# Fitting an antibody to the helices of Chlorovirus glutaredoxin

One lysine stands out at this site on Chlorovirus glutaredoxin. It projects from a helix into the starting antibody Fv, where an aspartate, a glutamate, a tryptophan and an isoleucine surround it.

Target sequence: MSFKLFVRPGCPYSTKAKRELTKHGKKYISVSCKDVDDLKAKLKEHKLRIPKVLTFPRVYNGSRLIGGCDDLVKHLRK

Starting Fv: VH: QVQLVQSGAEVKKPGASVKVSCKAFGYTFTDYDIHWVRQAPGQGLEWVGWILPSNGKTRYAQKFQGRVTMTRDTSISTAYMELSRLRSDDTAVYYCAREHVFKLMGLDSWGQGTMVTVSS VL: DIQMTQSPSSVSASVGDRVTIACQASQYISFFLNWYQQRPGKAPQLLIYAASKLHSGVPSRFSGSGSGTDFTLTINSLQPEDFATYYCQQDLSIYWTFGGGTKLEIK

Co-folded model of the target and the binder:
């Protein structure tokens, strides 16, 4: 499975999440979203459940929601 | 008191190896990644690489690939940098410094530095 | 690798002056830019992170600005303790790089 990141341009923690995945040698797809409505649309396009918390980044591993940047950092360092 | 304490100065001959230690105090060792940065006399700062204390993963600057090894011992909150096949242009002060794993805060605490002199 | 170019390489100034130091990245780094101060014979110390955020305990006369490729460190009303070398550094990449430094000398 590969990671999917739903990011907003200029978001610091979206960029940090990409850097963390690269640090750990993980492949990922980055999906740029203009706003929360665009995030919802793109999650539907990718057949992913829309989470209750709609902030950037949103990080998935396959269909599994990892969460935000802090959740990803914890996940990768288990 | 956050503190990074490094091992003492070393004098080495060309072709030898040196291993510098960096002991962490006053914080949870695995909450920060450790970077090594060197500075030749009268010169600027040069990034050597990083180690992730939680899992031991490393990344080295290209010029040091094959000559540097970074390790850690989490039981004593200590990071190590070993540089092999030393040359005279490896003469420098070697610093360890920490980077927060969650926050974007740069290198917010530095060791005092370890002078490594490589001479015939 | 992302190259970081600082200018000027040295600057002479008097106590009370306003000094501006520039840092340019060879490619887009957003705001992933830190500034360090190094006094002679001492380890570097963090001044500014994320381009513009002051590290704890850093006097408000220091400020950072810029994003993308062009960044500035400004020191308002220089004090005697500010005479040091200043380094910028990018942390966008997993391979970090420093600028060449700017030595600030007393006139």
């Amino acid at each position: 499975m590969s990671f999917k990141l739903f990011v907003r341009p200029g978001c610091p923690y979206s960029t940090k999440a990409k850097r963390e995945l690269t640090k750990h040698g993980k492949k990922y797809i980055s999906v740029s979203c203009k706003d929360v409505d665009d995030l919802k649309a793109k999650l539907k396009e990718h057949k992913l459940r829309i989470p209750k918390v709609l902030t950037f980044p949103r990080v998935y591993n396959g269909s599994r929601l990892i969460g935000g940047c802090d959740d990803l950092v914890k996940h990768l360092r288990k | 008191q956050v503190q990074l304490v490094q091992s003492g100065a070393e004098v080495k001959k060309p072709g030898a190896s040196v291993k510098v230690s960096c002991k962490a105090f006053g914080y949870t060792f695995t909450d920060y990644d450790i970077h090594w940065v060197r500075q030749a006399p009268g010169q600027g700062l040069e990034w050597v690489g990083w180690i992730l204390p939680s899992n031991g993963k490393t990344r080295y600057a290209q010029k040091f690939q094959g000559r540097v090894t970074m390790t850690r011992d989490t039981s004593i909150s200590t990071a190590y940098m070993e540089l092999s096949r030393l040359r005279s242009d490896d003469t420098a002060v070697y610093y360890c410094a920490r980077e927060h794993v969650f926050k974007l805060m740069g290198l917010d605490s530095w060791g005092q530095g370890t002078m490594v002199t490589v001479s015939s | 690798d992302i190259q970081m170019t600082q200018s000027p390489s040295s600057v002479s100034a008097s106590v009370g002056d306003r000094v501006t130091i520039a840092c340019q990245a060879s490619q887009y780094i957003s705001f992933f830019l830190n500034w360090y101060q190094q006094r002679p014979g001492k380890a570097p110390q963090l001044l500014i992170y994320a381009a513009s955020k002051l590290h704890s305990g850093v006097p408000s006369r220091f400020s950072g600005s810029g994003s993308g490729t062009d960044f500035t460190l400004t020191i308002n009303s220089l004090q005697p303790e500010d005479f040091a070398t200043y380094y910028c550094q990018q942390d966008l990449s997993i391979y970090w790089t420093f600028g060449g430094g700017t030595k600030l000398e007393i006139k």

The structures are computed, and each change in binding reflects a model's assessment of the interface, not a measurement. H: and L: mark the antibody's heavy and light chains, and target residues have no prefix. Numbering is sequential along each chain.

The lysine is Lys23. H:Asp33 forms salt bridges with it and Arg77, as H:Glu99 does with it and Arg19. CDR-H3 also reaches Lys16 and Val73, while the light chain lies along Pro12, Thr15 and Thr22.

## Round 1

Introducing H:phenylalanine 102 to arginine, L:isoleucine 94 to methionine and L:tryptophan 96 to phenylalanine decreases predicted affinity. H:Arg102 still rests against Asp70 and Val73 but loses the ring's contact with Lys74, which may repel a positive neighbour. L:Met94 keeps the packing on Thr22 and Lys23, and L:96 only grazes Arg19 with either ring. The arginine is a plausible cause, but it is not tested alone.

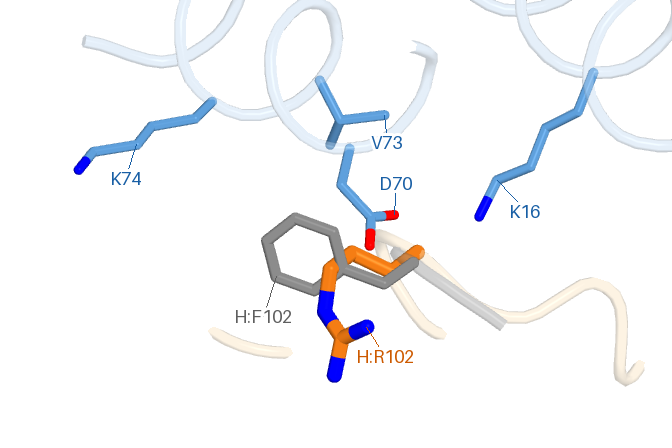
H:phenylalanine 102 to arginine, with the old side chain gray, the new one orange, and target residues Lys16, Asp70, Val73 and Lys74 blue. In every panel, a dashed line is a polar contact in that particular model; the discussion ignores those that don't recur across predictions.

## Round 2

After H:asparagine 55 to arginine, L:phenylalanine 32 to tyrosine and L:leucine 92 to glycine, the binder is predicted to hold the target far more loosely than the running best does. Beforehand, L:Phe32 sits against Thr15, while the other two make only glancing contact. The variant has no reliable placement, so its contacts cannot explain the loss.

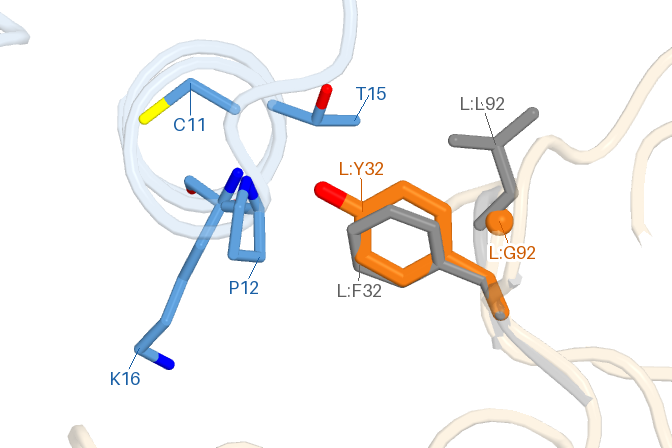
L:phenylalanine 32 to tyrosine and L:leucine 92 to glycine, overlaid on the earlier pose near Pro12, Thr15 and Lys16.

## Round 3

It seems that H:aspartate 33 to tyrosine, L:phenylalanine 31 to tryptophan and L:leucine 92 to threonine are together very unfavorable to modelled binding. No trustworthy complex emerges. Tyrosine cannot replace the aspartate's salt bridges to Lys23 and Arg77, a likely cost, although the larger ring at L:31, beside Pro12, could also contribute.

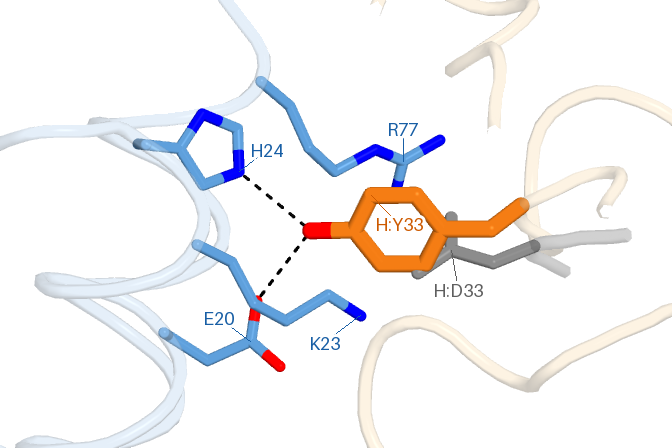
H:aspartate 33 to tyrosine, with Glu20, Lys23, His24 and Arg77.

## Round 4

Here H:arginine 59 to glutamate, H:phenylalanine 102 to tryptophan and L:serine 93 to tryptophan are examined. Predicted binding is greatly diminished. Originally H:Arg59 skims Thr22 and Lys23, H:Phe102 covers Asp70, Val73 and Lys74, and L:Ser93 brushes Arg19. The tryptophans may be too bulky, but the new arrangement is too uncertain to tell.

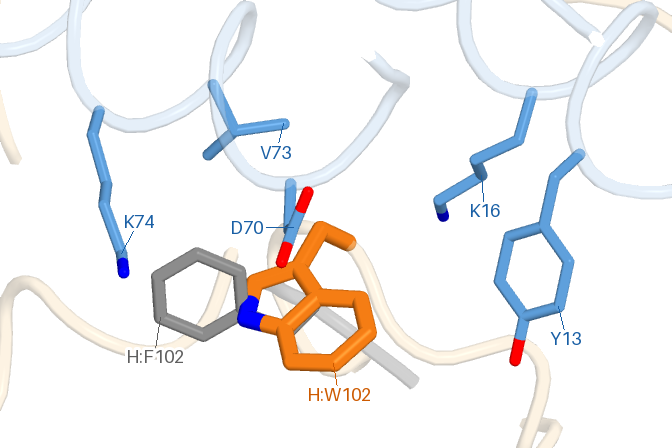
H:phenylalanine 102 to tryptophan, with Tyr13, Lys16, Asp70, Val73 and Lys74.

## Round 5

Introducing H:leucine 52 to phenylalanine, H:asparagine 55 to arginine and L:leucine 92 to valine lowers computed affinity. H:Phe52 keeps His24 and adds Arg77, H:Arg55 hydrogen-bonds to the Lys78 backbone, and L:92 stays peripheral. Elsewhere, H:Lys57 settles against His24 and H:Arg59 bonds to the Thr22 backbone, but H:Val101 loses its packing on Val73. Gains around CDR-H2 may not repay a poorer hydrophobic fit at CDR-H3.

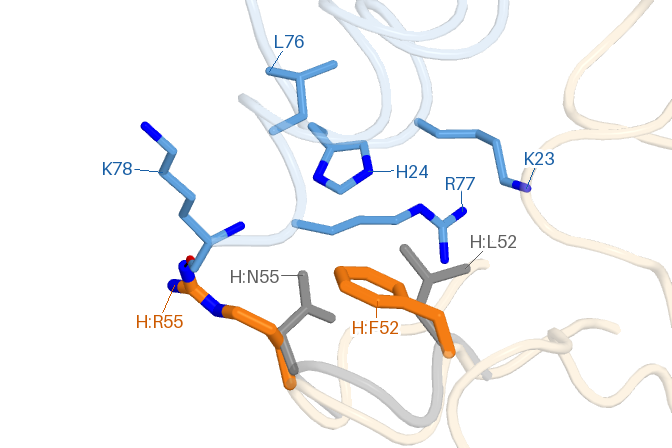
H:leucine 52 to phenylalanine and H:asparagine 55 to arginine, with His24, Arg77 and Lys78.

## Round 6

After H:aspartate 33 to asparagine, the binder is expected to grip far more loosely than the running best, and it can no longer be placed with confidence. Asparagine keeps aspartate's approximate shape but lacks the charge that pairs with Lys23 and Arg77. Since this edit comes alone, it strongly suggests that the charge matters.

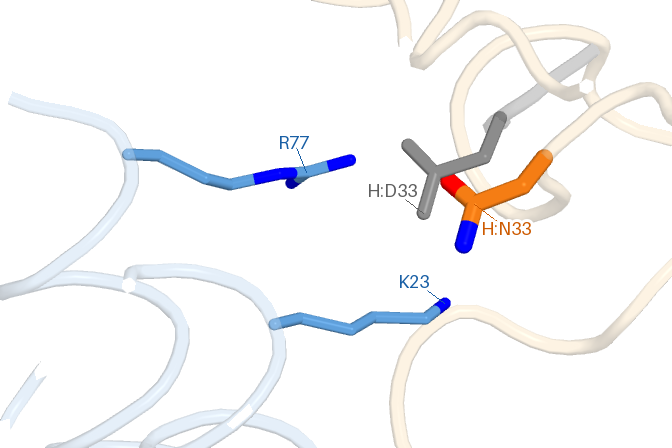
H:aspartate 33 to asparagine, with Lys23 and Arg77.

## Round 7

Placed in the running best, H:valine 101 to tyrosine seems strongly unfavorable to predicted binding. The valine nestles against Val73 and Arg77 while its backbone hydrogen-bonds to Lys16. The variant finds no dependable binding mode, perhaps because a large ring cannot fit without displacing that backbone.

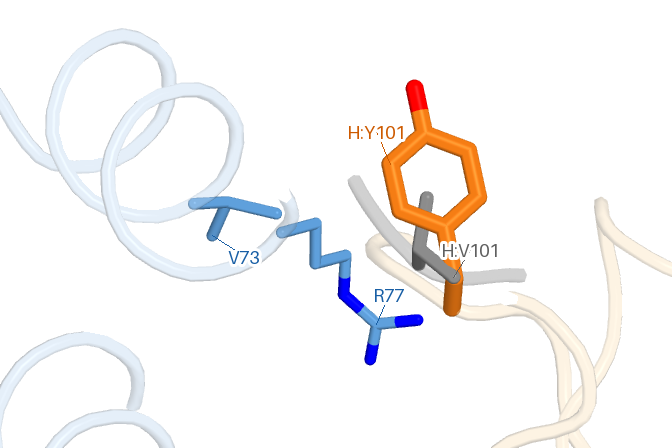
H:valine 101 to tyrosine, with Val73 and Arg77.

## Round 8

This round examines H:asparagine 55 to phenylalanine, H:arginine 59 to asparagine and L:phenylalanine 32 to tyrosine. Modelled binding is sharply diminished, and the geometry is unresolved. Both heavy-chain positions start out marginal, whereas L:Phe32 rests on Thr15. The tyrosine also appears in round 2, which casts suspicion on its added hydroxyl, though neither round isolates it.

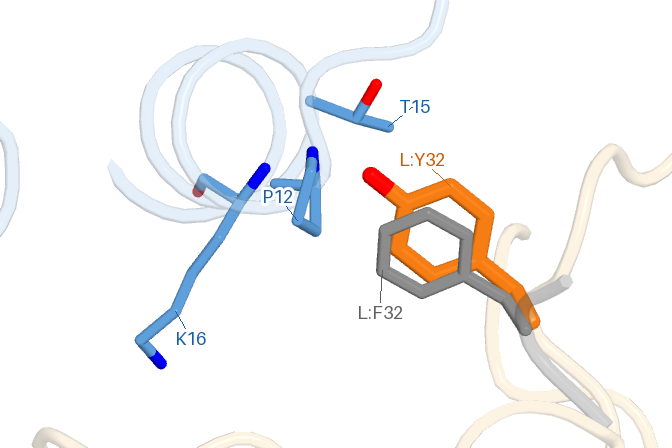
L:phenylalanine 32 to tyrosine, overlaid on the earlier pose near Pro12, Thr15 and Lys16.

## Round 9

Introducing H:tryptophan 50 to leucine, H:valine 101 to leucine and L:isoleucine 94 to asparagine reduces predicted affinity. H:Leu101 preserves the valine's contacts, but H:Leu50 hardly reaches Lys23, and L:Asn94 retains only Thr22. Uncovering the lysine's hydrocarbon stem may outweigh the new salt bridge from L:Asp91 to Arg19 and the new hydrogen bond from H:Arg59 to the Thr22 backbone.

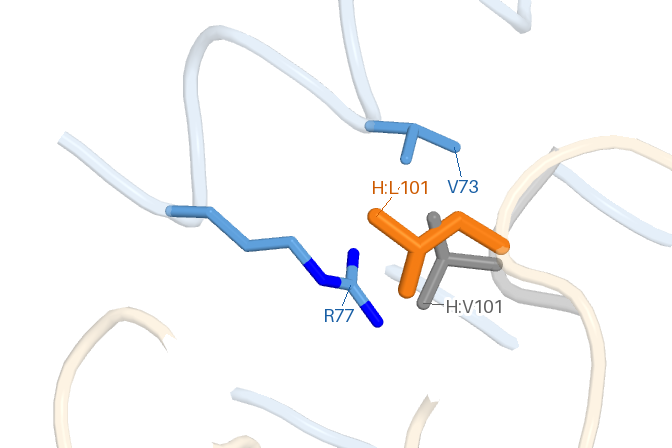
H:valine 101 to leucine, with Val73 and Arg77.

## Round 10

After H:serine 54 to tryptophan, the binder's modelled hold is far looser than that of the running best, which is still the starting design. The serine only brushes Arg77, but light contact need not mean spare room. The rigid indole may crowd the end of that helix, although there is no convincing complex to confirm it.

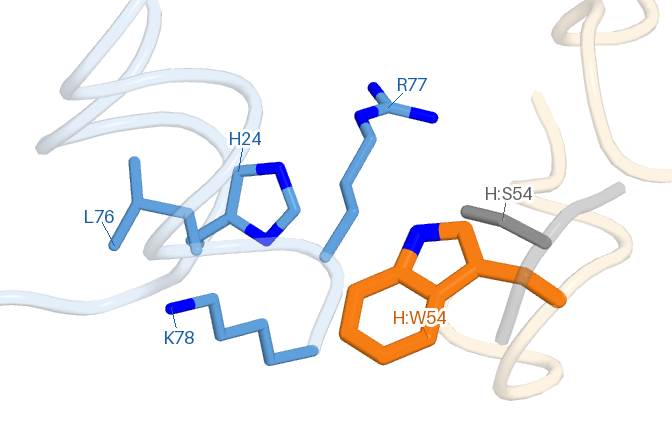
H:serine 54 to tryptophan, with His24, Leu76, Arg77 and Lys78.

## Round 11

It seems that H:lysine 57 to arginine is favorable to predicted binding, and it is carried forward. Where lysine merely grazes His24, arginine lies against it and hydrogen-bonds to the backbone of Lys23 and His24. Its flat guanidinium group plausibly suits the carbonyls exposed at a helix end. Nearby, H:Leu52 gains packing on Lys23, and H:Asn55 gains a hydrogen bond to His24.

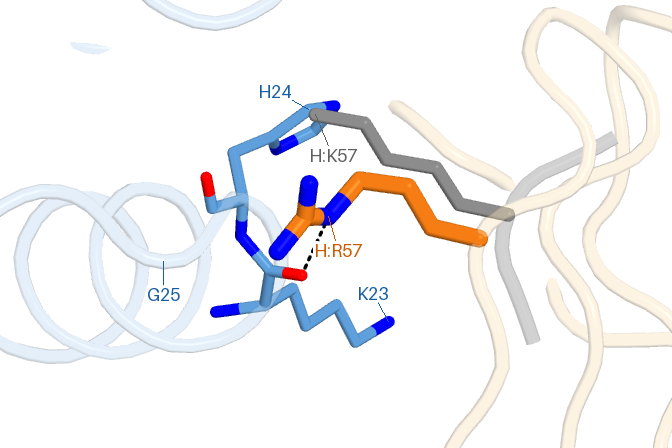
H:lysine 57 to arginine, with Lys23, His24 and Gly25.

## Round 12

Here H:leucine 52 to isoleucine is examined. Computed binding is enhanced, and the edit joins H:Arg57 in the running best. Both isomers sit against Lys23 and His24, so the contacts do not explain the gain. Branching closer to the backbone may give a better fit.

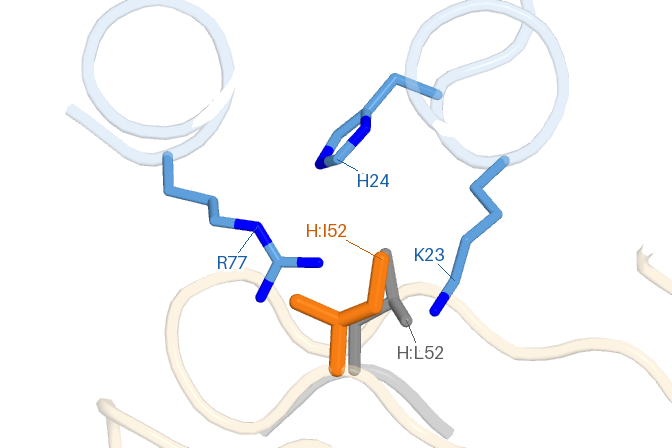
H:leucine 52 to isoleucine, with Lys23, His24 and Arg77.

## Round 13

Introducing L:isoleucine 94 to leucine decreases expected affinity, so isoleucine stays. In this background either residue contacts Arg19, Thr22 and Lys23, leaving no visible reason for the difference. As at H:52, shape appears to matter even when size and hydrophobicity are matched.

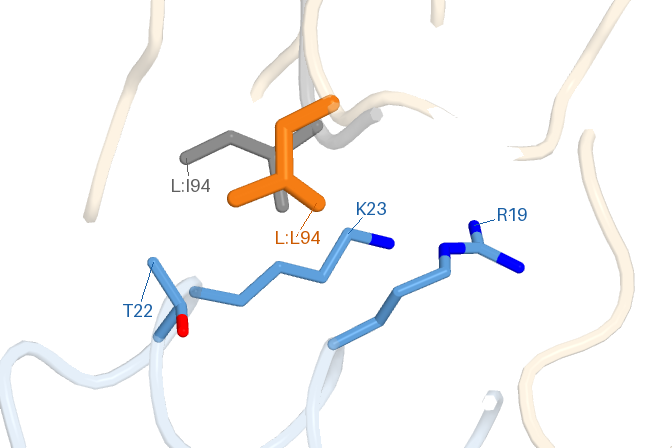
L:isoleucine 94 to leucine, with Arg19, Thr22 and Lys23.

## Round 14

After H:tryptophan 50 to aspartate, the binder is predicted to hold on more loosely than the running best. An acid near Lys23 sounds attractive, but this one scarcely touches it and forms no salt bridge. H:Arg59 gains contact with the lysine, apparently without compensating. Along with round 9, this suggests that the broad indole supplies cover that smaller side chains cannot.

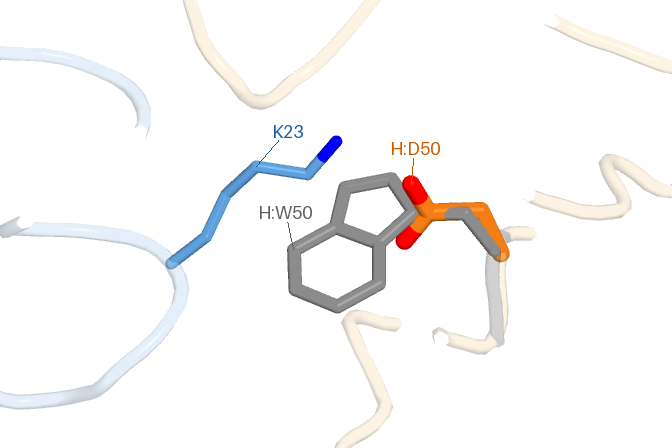
H:tryptophan 50 to aspartate, with Lys23.

## Round 15

Placed in the running best, L:aspartate 91 to asparagine seems inconsequential for predicted binding, and it is not kept. The hydrogen bond to Arg19 comes from the binder's backbone and survives the swap. That probably explains the contrast with H:Asp33, where the same substitution removes salt bridges.

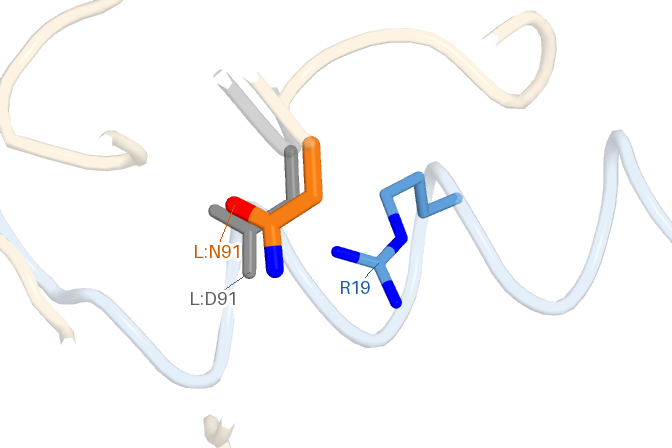
L:aspartate 91 to asparagine, with Arg19.

## Round 16

This round examines L:phenylalanine 31 to leucine, L:leucine 92 to isoleucine and L:serine 93 to glycine. Modelled binding is enhanced, and all three are carried forward. L:Leu31 gives up the ring's contact with Pro12, L:Ile92 still only skims Thr15 and Arg19, and L:Gly93 stays at the fringe of Arg19. These contacts do not account for the gain, and no single edit can take the credit.

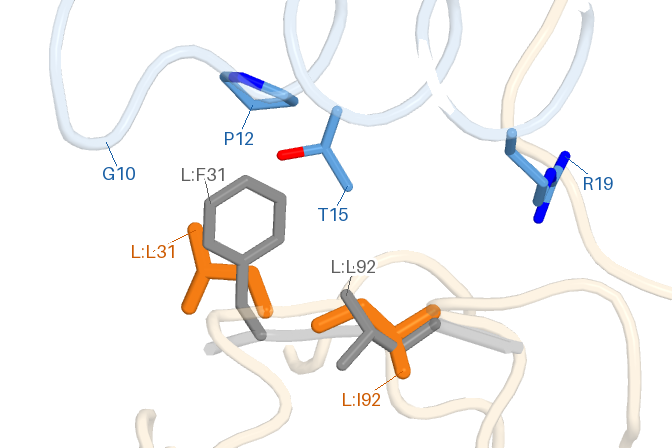
L:phenylalanine 31 to leucine and L:leucine 92 to isoleucine, with Gly10, Pro12, Thr15 and Arg19.

## Round 17

Introducing H:serine 54 to glutamine leaves predicted affinity about unchanged, so serine stays. Glutamine turns a glancing contact into packing on Arg77 and hydrogen-bonds to the backbone of Arg77 and Lys78, while L:Ile92 closes on Thr15. Flexibility may let it fit where tryptophan does not, with the cost of ordering and desolvating it cancelling the benefit.

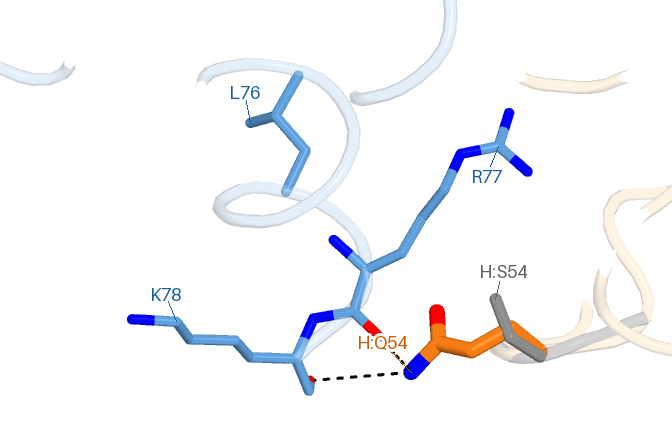
H:serine 54 to glutamine, with Leu76, Arg77 and Lys78.

## Round 18

After H:aspartate 33 to phenylalanine, H:phenylalanine 102 to tyrosine and L:isoleucine 92 to methionine, the computed hold is far looser than the running best's, with no credible docked structure. Removing the aspartate ends its proximity to the like-charged Glu20 but sacrifices the salt bridges to Lys23 and Arg77. Round 6 suggests that this could suffice, so little can be concluded about the other edits.

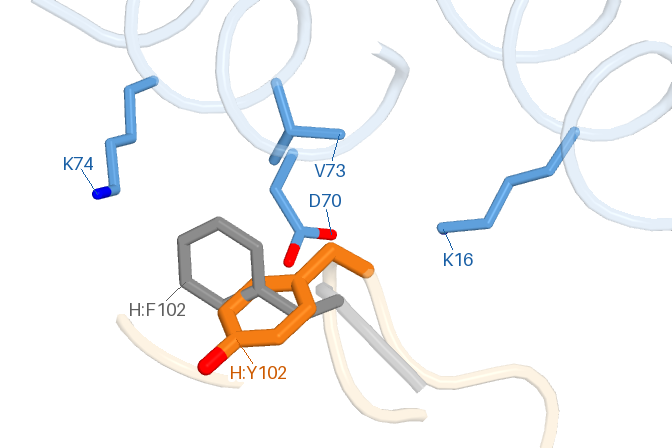
H:phenylalanine 102 to tyrosine, overlaid on the earlier pose near Lys16, Asp70, Val73 and Lys74.

## The overall best

The round 16 design is the best overall, with a confidently modelled interface and far better predicted binding than the start. Its new residues are H:Ile52, H:Arg57, L:Leu31, L:Ile92 and L:Gly93.

Final Fv: VH: QVQLVQSGAEVKKPGASVKVSCKAFGYTFTDYDIHWVRQAPGQGLEWVGWIIPSNGRTRYAQKFQGRVTMTRDTSISTAYMELSRLRSDDTAVYYCAREHVFKLMGLDSWGQGTMVTVSS VL: DIQMTQSPSSVSASVGDRVTIACQASQYISLFLNWYQQRPGKAPQLLIYAASKLHSGVPSRFSGSGSGTDFTLTINSLQPEDFATYYCQQDIGIYWTFGGGTKLEIK

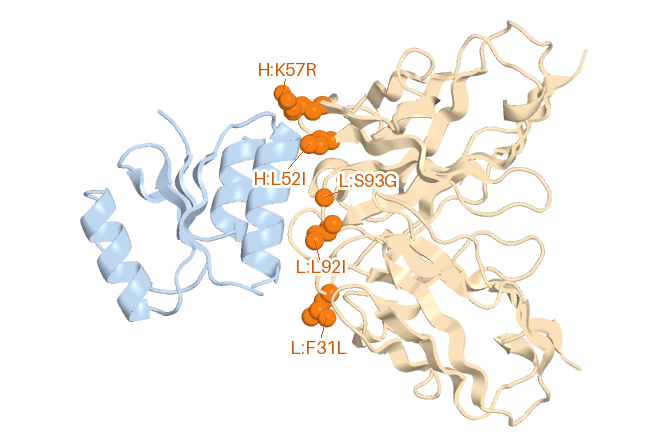
The whole final complex, with the target pale blue, the binder pale orange and side chains that differ from the start as orange spheres.

## What this target wants

The predictions favor a binder that meets Lys23 with both charge and nonpolar cover: aspartate at H:33, tryptophan at H:50, and isoleucine over leucine at H:52 and L:94. They also favor arginine at H:57, which reaches the backbone of Lys23 and His24.

Around that core, the favored design keeps compact H:Val101 and aromatic H:Phe102 against Val73, and L:Phe32 against Pro12 and Thr15, though the two rings are never edited alone. H:Glu99 pairs with Arg19 and Lys23, and H:Leu104 covers Pro12, Tyr13 and Lys16, but neither is varied. L:91 binds through its backbone and accepts aspartate or asparagine.

The predictions argue against neutralizing H:33, shrinking H:50, or placing large aromatics at H:54 or H:101. Extra hydrogen bonds at the rim do not reliably improve predicted binding, so the salt bridges and close packing around Lys23 come first.